Researcher: The target is a glutaredoxin domain-containing protein from Digenea: MRTADFIEAKLKQRPVLLISKEGCPVCKAIEGILSNYKLNSKRPDNYEVLYIESRKDCGVIETYLWHKLIYRNRQVPHLFVDGSHVGGAKEIQLLHDSGNLGPILQNAGKKYVPLLKPALKGSCY

The starting minibinder is: MSDDEIREEQYEIALEMVKDFLKKTKSKKAKRMAREYIKYLKANRKTFDLQEFFAFLDELFAEAQ

Predicted structure:
Amino acid sequence: MRTADFIEAKLKQRPVLLISKEGCPVCKAIEGILSNYKLNSKRPDNYEVLYIESRKDCGVIETYLWHKLIYRNRQVPHLFVDGSHVGGAKEIQLLHDSGNLGPILQNAGKKYVPLLKPALKGSCY
Amino acid sequence: MSDDEIREEQYEIALEMVKDFLKKTKSKKAKRMAREYIKYLKANRKTFDLQEFFAFLDELFAEAQ
């Protein structure tokens, strides 16, 4: 299996995916932050940490992701939710500190569900 | 994956990255650098080295700034 196909399969399979290195202190700190959200409590396969450091294709994974992210983030960690890049360490920390990370993680793996009836009567603004 | 399969995939991604940069950059010098590196990559496909490629990209991005 090509590395690109493997990464895309993981992105499809896991609502929440963190690309990480076990020997990276920043990555471990972000894993600690994410552990506060109990991401596997309802579904055991909702969240995966993919460790790339010891893989033979580690360089290919990093190169592929750097190209996919349009050269924005070269360094682990990388957080993906529903196949979309949320950010690296700085962005994850900011979202956590501002209280905005929880809602992003809560909605992982959910299909869009429109309101069954209007919440407001009259004007739809 | 074999070492050859890994090197081949890294080469393919790297070549696409340089081609994409060539399309987007407005610098004549950076365009010339990118074209010459594409020729180099194709001629040296079997000996592709990731650290050499990263060093080249750092030079290329510095020129485009």
């Amino acid at each position: 299996m090509r590395t690109a196909d493997f990464i895309e399969a993981k992105l499809k399979q896991r609502p929440v995916l963190l690309i990480s290195k076990e020997g990276c202190p920043v990555c471990k700190a972000i894993e600690g932050i994410l552990s506060n959200y109990k991401l596997n409590s309802k579904r055991p396969d909702n969240y995966e940490v993919l460790y790339i450091e010891s893989r033979k294709d580690c360089g290919v994974i990093e190169t592929y992701l750097w190209h996919k992210l349009i050269y924005r983030n070269r360094q682990v960690p990388h957080l993906f939710v529903d196949g979309s890049h949320v950010g690296g360490a700085k962005e994850i920390q900011l979202l956590h500190d501002s209280g905005n990370l929880g809602p992003i993680l809560q909605n992982a793996g959910k299909k869009y569900v429109p309101l069954l009836k209007p919440a407001l009567k009259g004007s739809c603004y | 994956m074999s070492d050859d399969e890994i090197r081949e995939e890294q080469y393919e991604i790297a070549l696409e990255m340089v081609k994409d940069f060539l399309k987007k950059t407005k610098s004549k010098k950076a365009k010339r650098m990118a074209r010459e590196y594409i020729k180099y990559l194709k001629a040296n496909r079997k000996t592709f080295d990731l650290q050499e490629f990263f060093a080249f990209l750092d030079e290329l991005f510095a020129e485009a700034q």

Modeller: Every structure and every verdict on binding here comes from prediction, not measurement.

Researcher: Binder E9, in helix 1, lies against target R2, T3 and V60 and hydrogen-bonds to the backbone of T3 and A4. What does E9R do?

Modeller: It ranks far worse than the start, and the binder cannot be placed with confidence. Glutamate can accept hydrogen bonds from backbone amides; arginine cannot, and target R2 probably repels it.

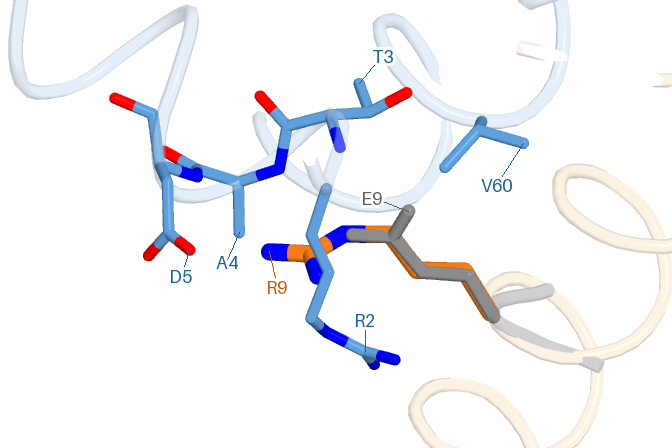
E9R overlaid on the starting pose near target R2, T3 and A4, with the old side chain gray, the new one orange and target residues blue. These views use one predicted model apiece and draw its polar contacts as dashes; a bond that most other predictions lack is treated as absent in the text.

Researcher: In binder helix 3, F54 and L57 both rest on target W66. How about F54Y/L57M?

Modeller: This mutant ranks better and becomes the current lead. Both residues still touch W66, as binder F53 now does, while Y54 hydrogen-bonds to target T63 and contacts R74. The added hydroxyl may help, but the two mutations share the credit.

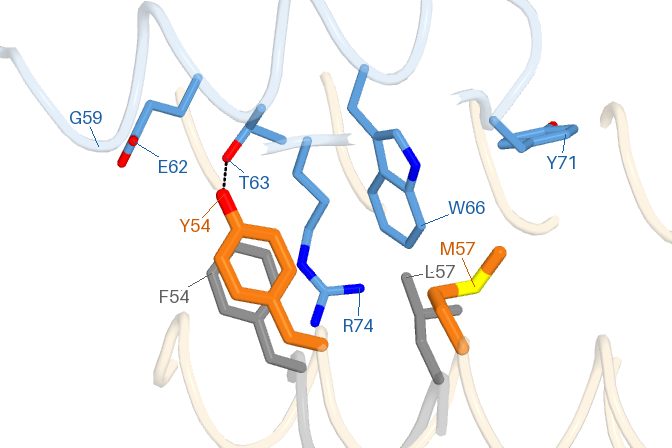
F54Y/L57M beside target T63, W66 and R74.

Researcher: Binder Q10 leans on target V60. What happens with Q10A?

Modeller: The ranking is better, so A10 is carried forward. Alanine only grazes V60, binder L50 gains target T63, and binder F53 leaves target W66. A smaller side chain may let the helices settle more comfortably.

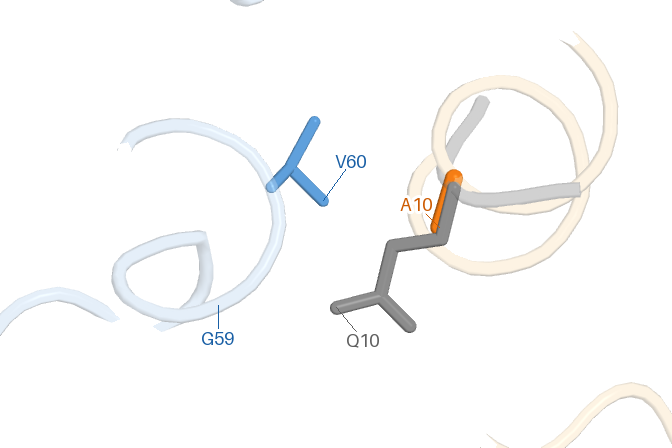
Q10A opposite target G59 and V60.

Researcher: Binder E16 touches target H67, while binder M17 contacts target W66, H67 and Y71, with a backbone hydrogen bond to Y71. And E16S/M17P?

Modeller: It ranks far worse than the current lead. S16 keeps H67 and P17 keeps W66 and H67, but both links to Y71 vanish. Proline probably strains helix 1, although its effect is not separated from the serine's.

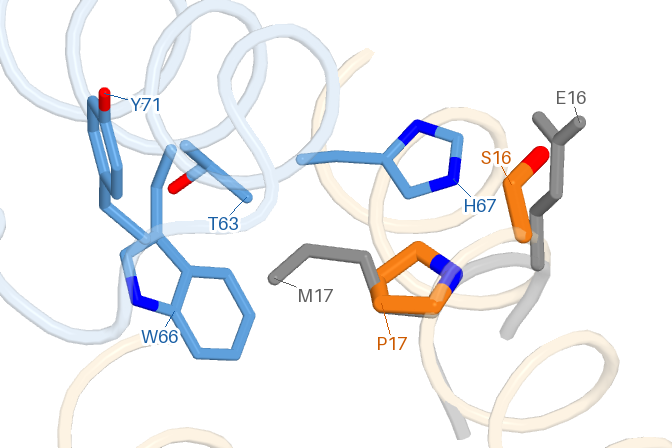
E16S/M17P near target W66, H67 and Y71.

Researcher: Y54M replaces the binder tyrosine that bonds to target T63 and lies against W66 and R74. How does it fare?

Modeller: Worse. Methionine scarcely reaches any of them, suggesting that this site favors a ring bearing a hydroxyl.

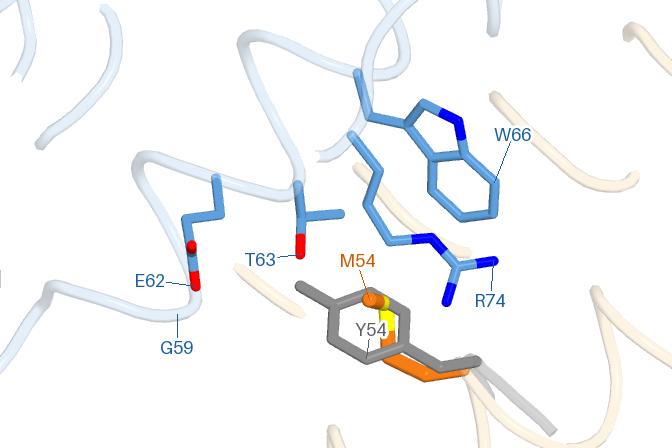
Y54M among target T63, W66 and R74.

Researcher: Binder D3 and E12 form salt bridges with target K56 and R2, respectively. What about D3Y/E12Y?

Modeller: That mutant ranks far worse. Y3 rests against K56, and Y12 has no lasting partner. Swapping both acids for bulky neutral rings probably suits this positive patch poorly, but neither mutation can be singled out.

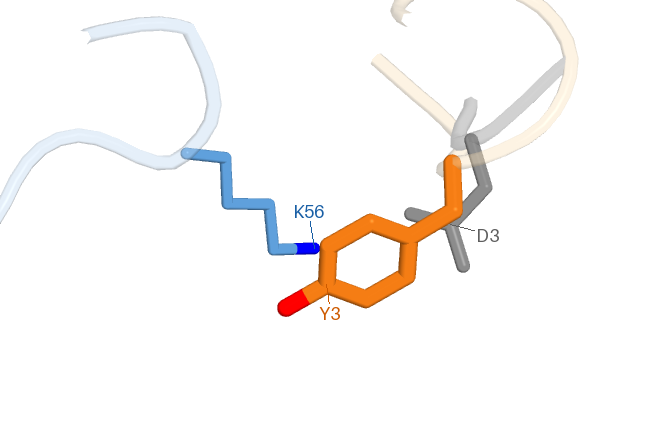
D3Y beside target K56.

Researcher: Binder M1, in the opening loop, makes a backbone hydrogen bond to target K56. Where does M1Y land?

Modeller: It ranks worse. Y1 keeps that bond, touches target R2 and D57, and hydrogen-bonds to T3. However, binder E9 loses its packing against target T3 and V60 and its bond to A4, so the new contacts may displace more useful ones.

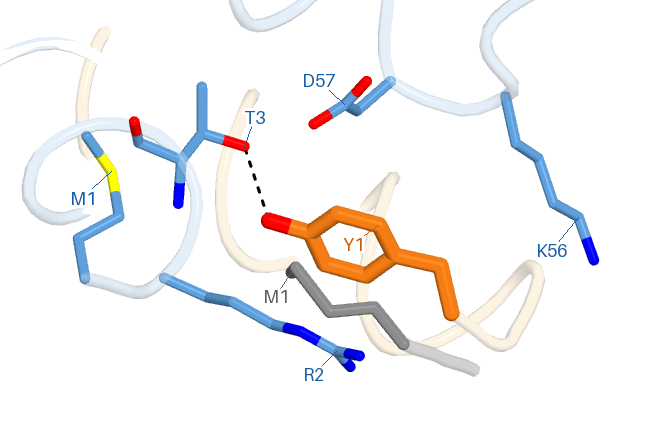
M1Y near target R2, T3, K56 and D57.

Researcher: Binder E9 and E12 both pair with target R2 in the current lead, and E9 also holds the backbone of target T3 and A4. What does E9R/E12D give?

Modeller: A far worse ranking, with no reliable placement of the binder. E9R did the same alone in the starting design, so this says little about E12D.

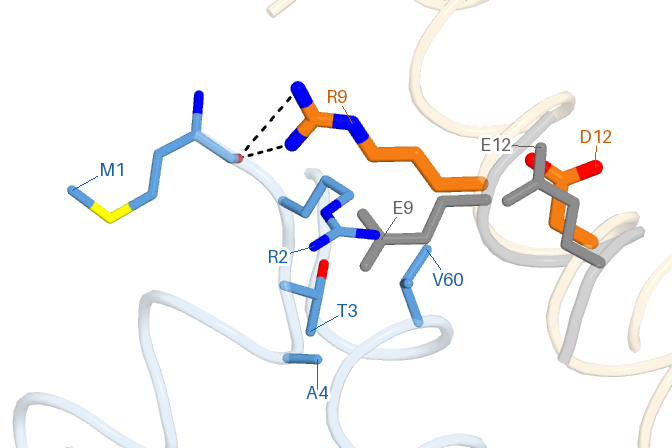
E9R/E12D with target R2, T3, A4 and V60.

Researcher: Binder K24, in helix 1, just brushes target I70. What comes of K24F?

Modeller: It ranks better and joins the current lead. F24 makes no persistent contact with the target, so the contacts do not explain the gain.

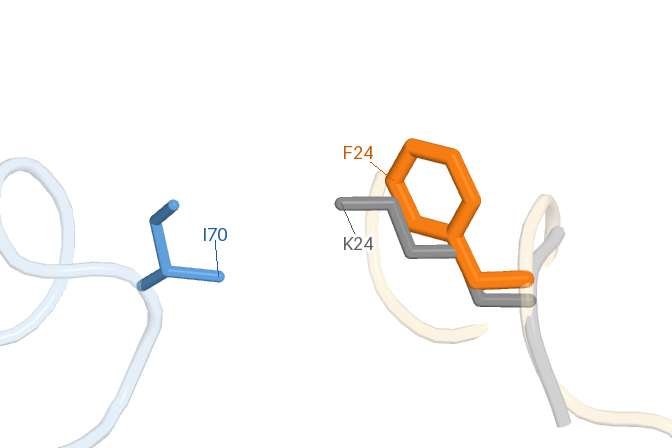
K24F near target I70.

Researcher: Binder M57 sits against target W66. How does M57F compare?

Modeller: It ranks worse. F57 touches both W66 and target Y71, but binder F61 loses W66 and binder M17 loses its backbone bond to Y71. The rigid ring may crowd its present neighbours.

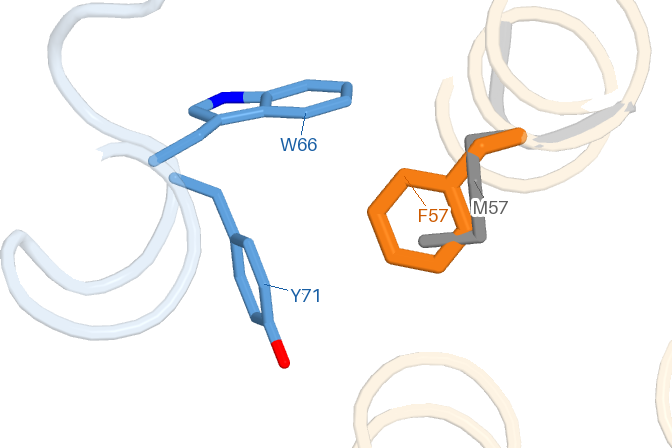
M57F beside target W66 and Y71.

Researcher: Binder F61, in helix 3, contacts target W66 and Y71. And F61L?

Modeller: The mutant ranks worse, although leucine keeps both partners and binder F21 gains contact with Y71. A phenyl ring may cover these aromatic side chains more fully.

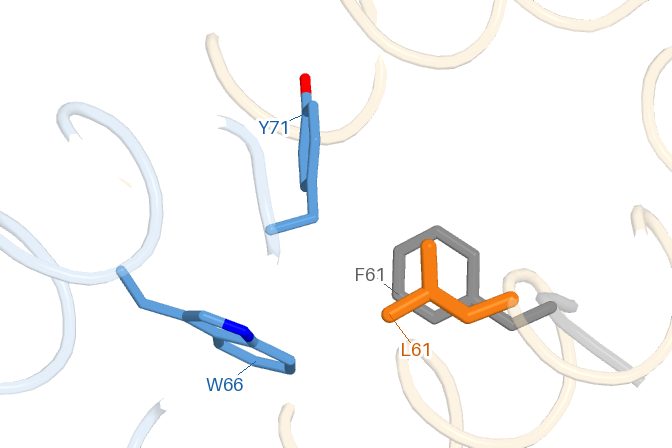
F61L against target W66 and Y71.

Researcher: Binder I6 touches target K56, and binder E9 bonds to the target backbone at T3 and A4. What about I6N/E9F?

Modeller: It ranks far worse, and no dependable binding arrangement is predicted. Like arginine, phenylalanine cannot accept those hydrogen bonds, which is a plausible cause, though I6N may contribute.

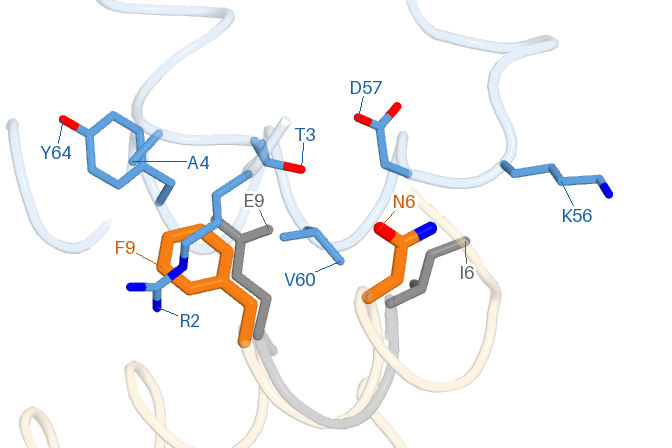
I6N/E9F near target T3, A4, K56 and V60.

Researcher: Binder D58 has a salt bridge to target R74. What does D58E change?

Modeller: The ranking gets worse. E58 hardly meets R74 despite keeping the charge, so the extra length probably misplaces the carboxylate.

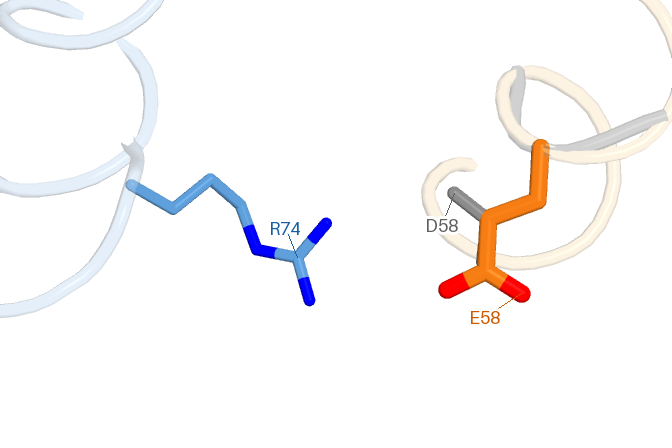
D58E beside target R74.

Researcher: Binder D20 hydrogen-bonds to target H67, and binder F21 skims target Y71. How does D20N/F21V do?

Modeller: It ranks about level, and the current lead stays. N20 bonds to Y71 instead, V21 still skims it, and binder M17 loses its backbone bond there. Binder I6 and I13 gain target D57 and H67, respectively, so gains and losses may cancel.

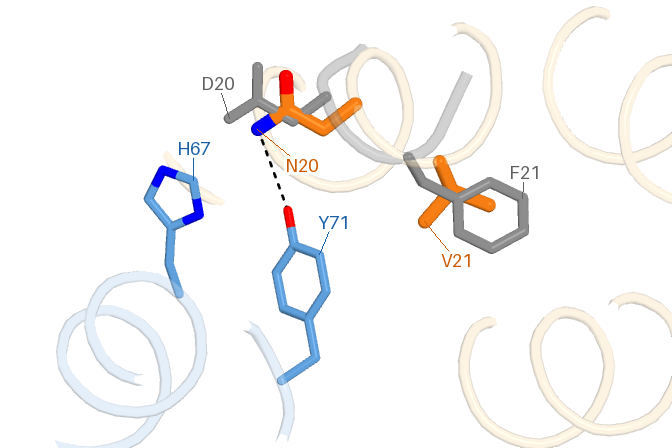
D20N/F21V near target H67 and Y71.

Researcher: With binder D20 bonded to target H67 and binder M57 on target W66, what follows from D20N/M57F?

Modeller: This pair ranks worse. N20 has only glancing contact with target H67 and Y71. F57 reaches Y71, but binder M17 and F61 suffer the same losses as with M57F alone, so D20N apparently offers no relief.

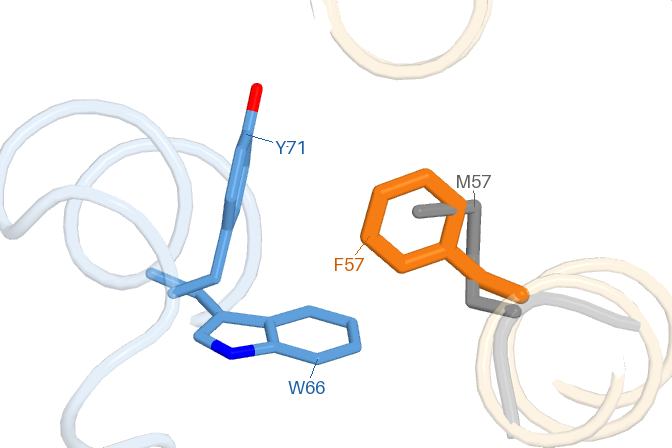
M57F, from D20N/M57F, beside target W66 and Y71.

Researcher: D3E lengthens the binder acid paired with target K56. What is the result?

Modeller: The ranking is essentially unchanged, and D3 stays. E3 holds no steady contact, suggesting that this salt bridge is dispensable, at least while the charge remains.

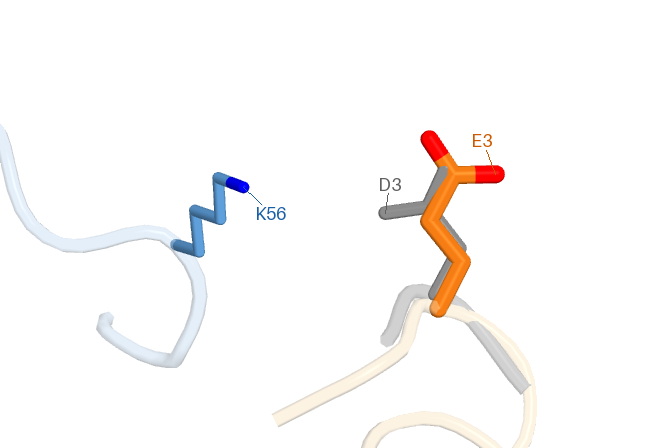
D3E near target K56.

Researcher: Binder F21 grazes target Y71, and binder M57 rests on target W66. What about F21V/M57F?

Modeller: It ranks better and becomes the current lead. V21 has no lasting target contact, while F57 spans W66 and Y71. Binder M17 again loses its bond to Y71, and binder F61 loses W66, but binder I13, M17 and D20 gain target H67, T63 and Y71, respectively. Since M57F alone ranks worse, the smaller valine may make room for the new ring.

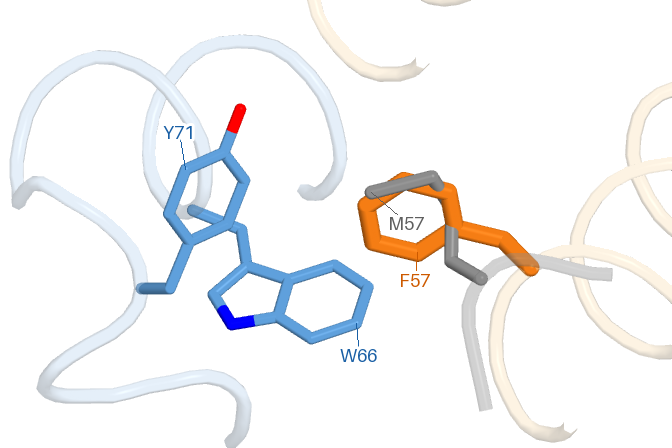
M57F, from F21V/M57F, against target W66 and Y71.

Researcher: Binder F24 has no stable partner on the target. What happens on reverting it with F24K?

Modeller: It ranks worse, so F24 stays. Lysine finds no stable partner either, but binder M17 loses target T63, and binder D20 loses its bond to target H67 and its packing against Y71. Phenylalanine may act indirectly by steadying helix 1.

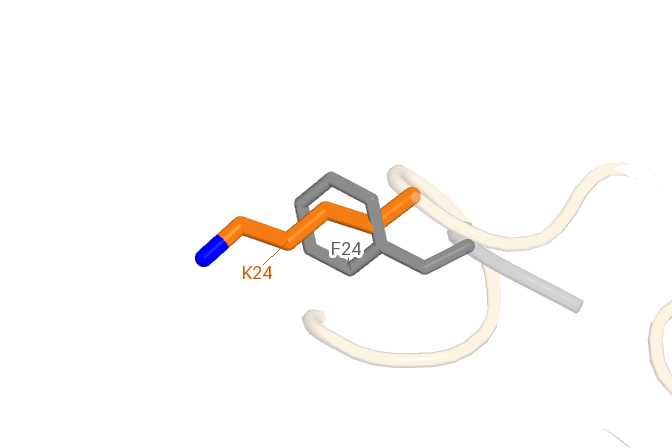
F24K, with no target residue close enough to be drawn.

Researcher: Which design is best overall?

Modeller: The one carrying Q10A/F21V/K24F/F54Y/L57F relative to the start. It ranks far better than the start, and its interface is confidently predicted: MSDDEIREEAYEIALEMVKDVLKFTKSKKAKRMAREYIKYLKANRKTFDLQEFYAFFDELFAEAQ

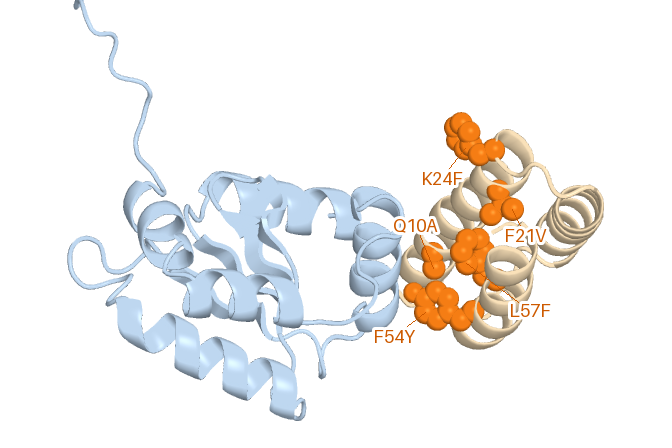
The final complex, with the target pale blue, the binder pale orange and side chains that differ from the start as orange spheres.

Researcher: What does this target want from a binder?

Modeller: The predictions favor glutamate at binder position 9, accepting hydrogen bonds from the backbone of target T3 and A4, with binder E12 alongside it pairing with target R2. At binder position 58, the shorter aspartate suits target R74.

Around target T63, W66, H67 and Y71, they favor a largely hydrophobic surface: binder I13 and M17, a hydrogen-bonding tyrosine at 54, and phenylalanine at 61, with binder D20 adding polar contacts. Phenylalanine at 57 is favored only alongside valine at 21. Alanine at 10 and phenylalanine at 24 also help, despite little direct contact.

The predictions disfavor arginine at binder position 9, tyrosine at 1, and removing the rings at 54 or 61. Phenylalanine at 9, proline at 17 and tyrosines at 3 and 12 also look worth avoiding, though that evidence comes only from double mutants.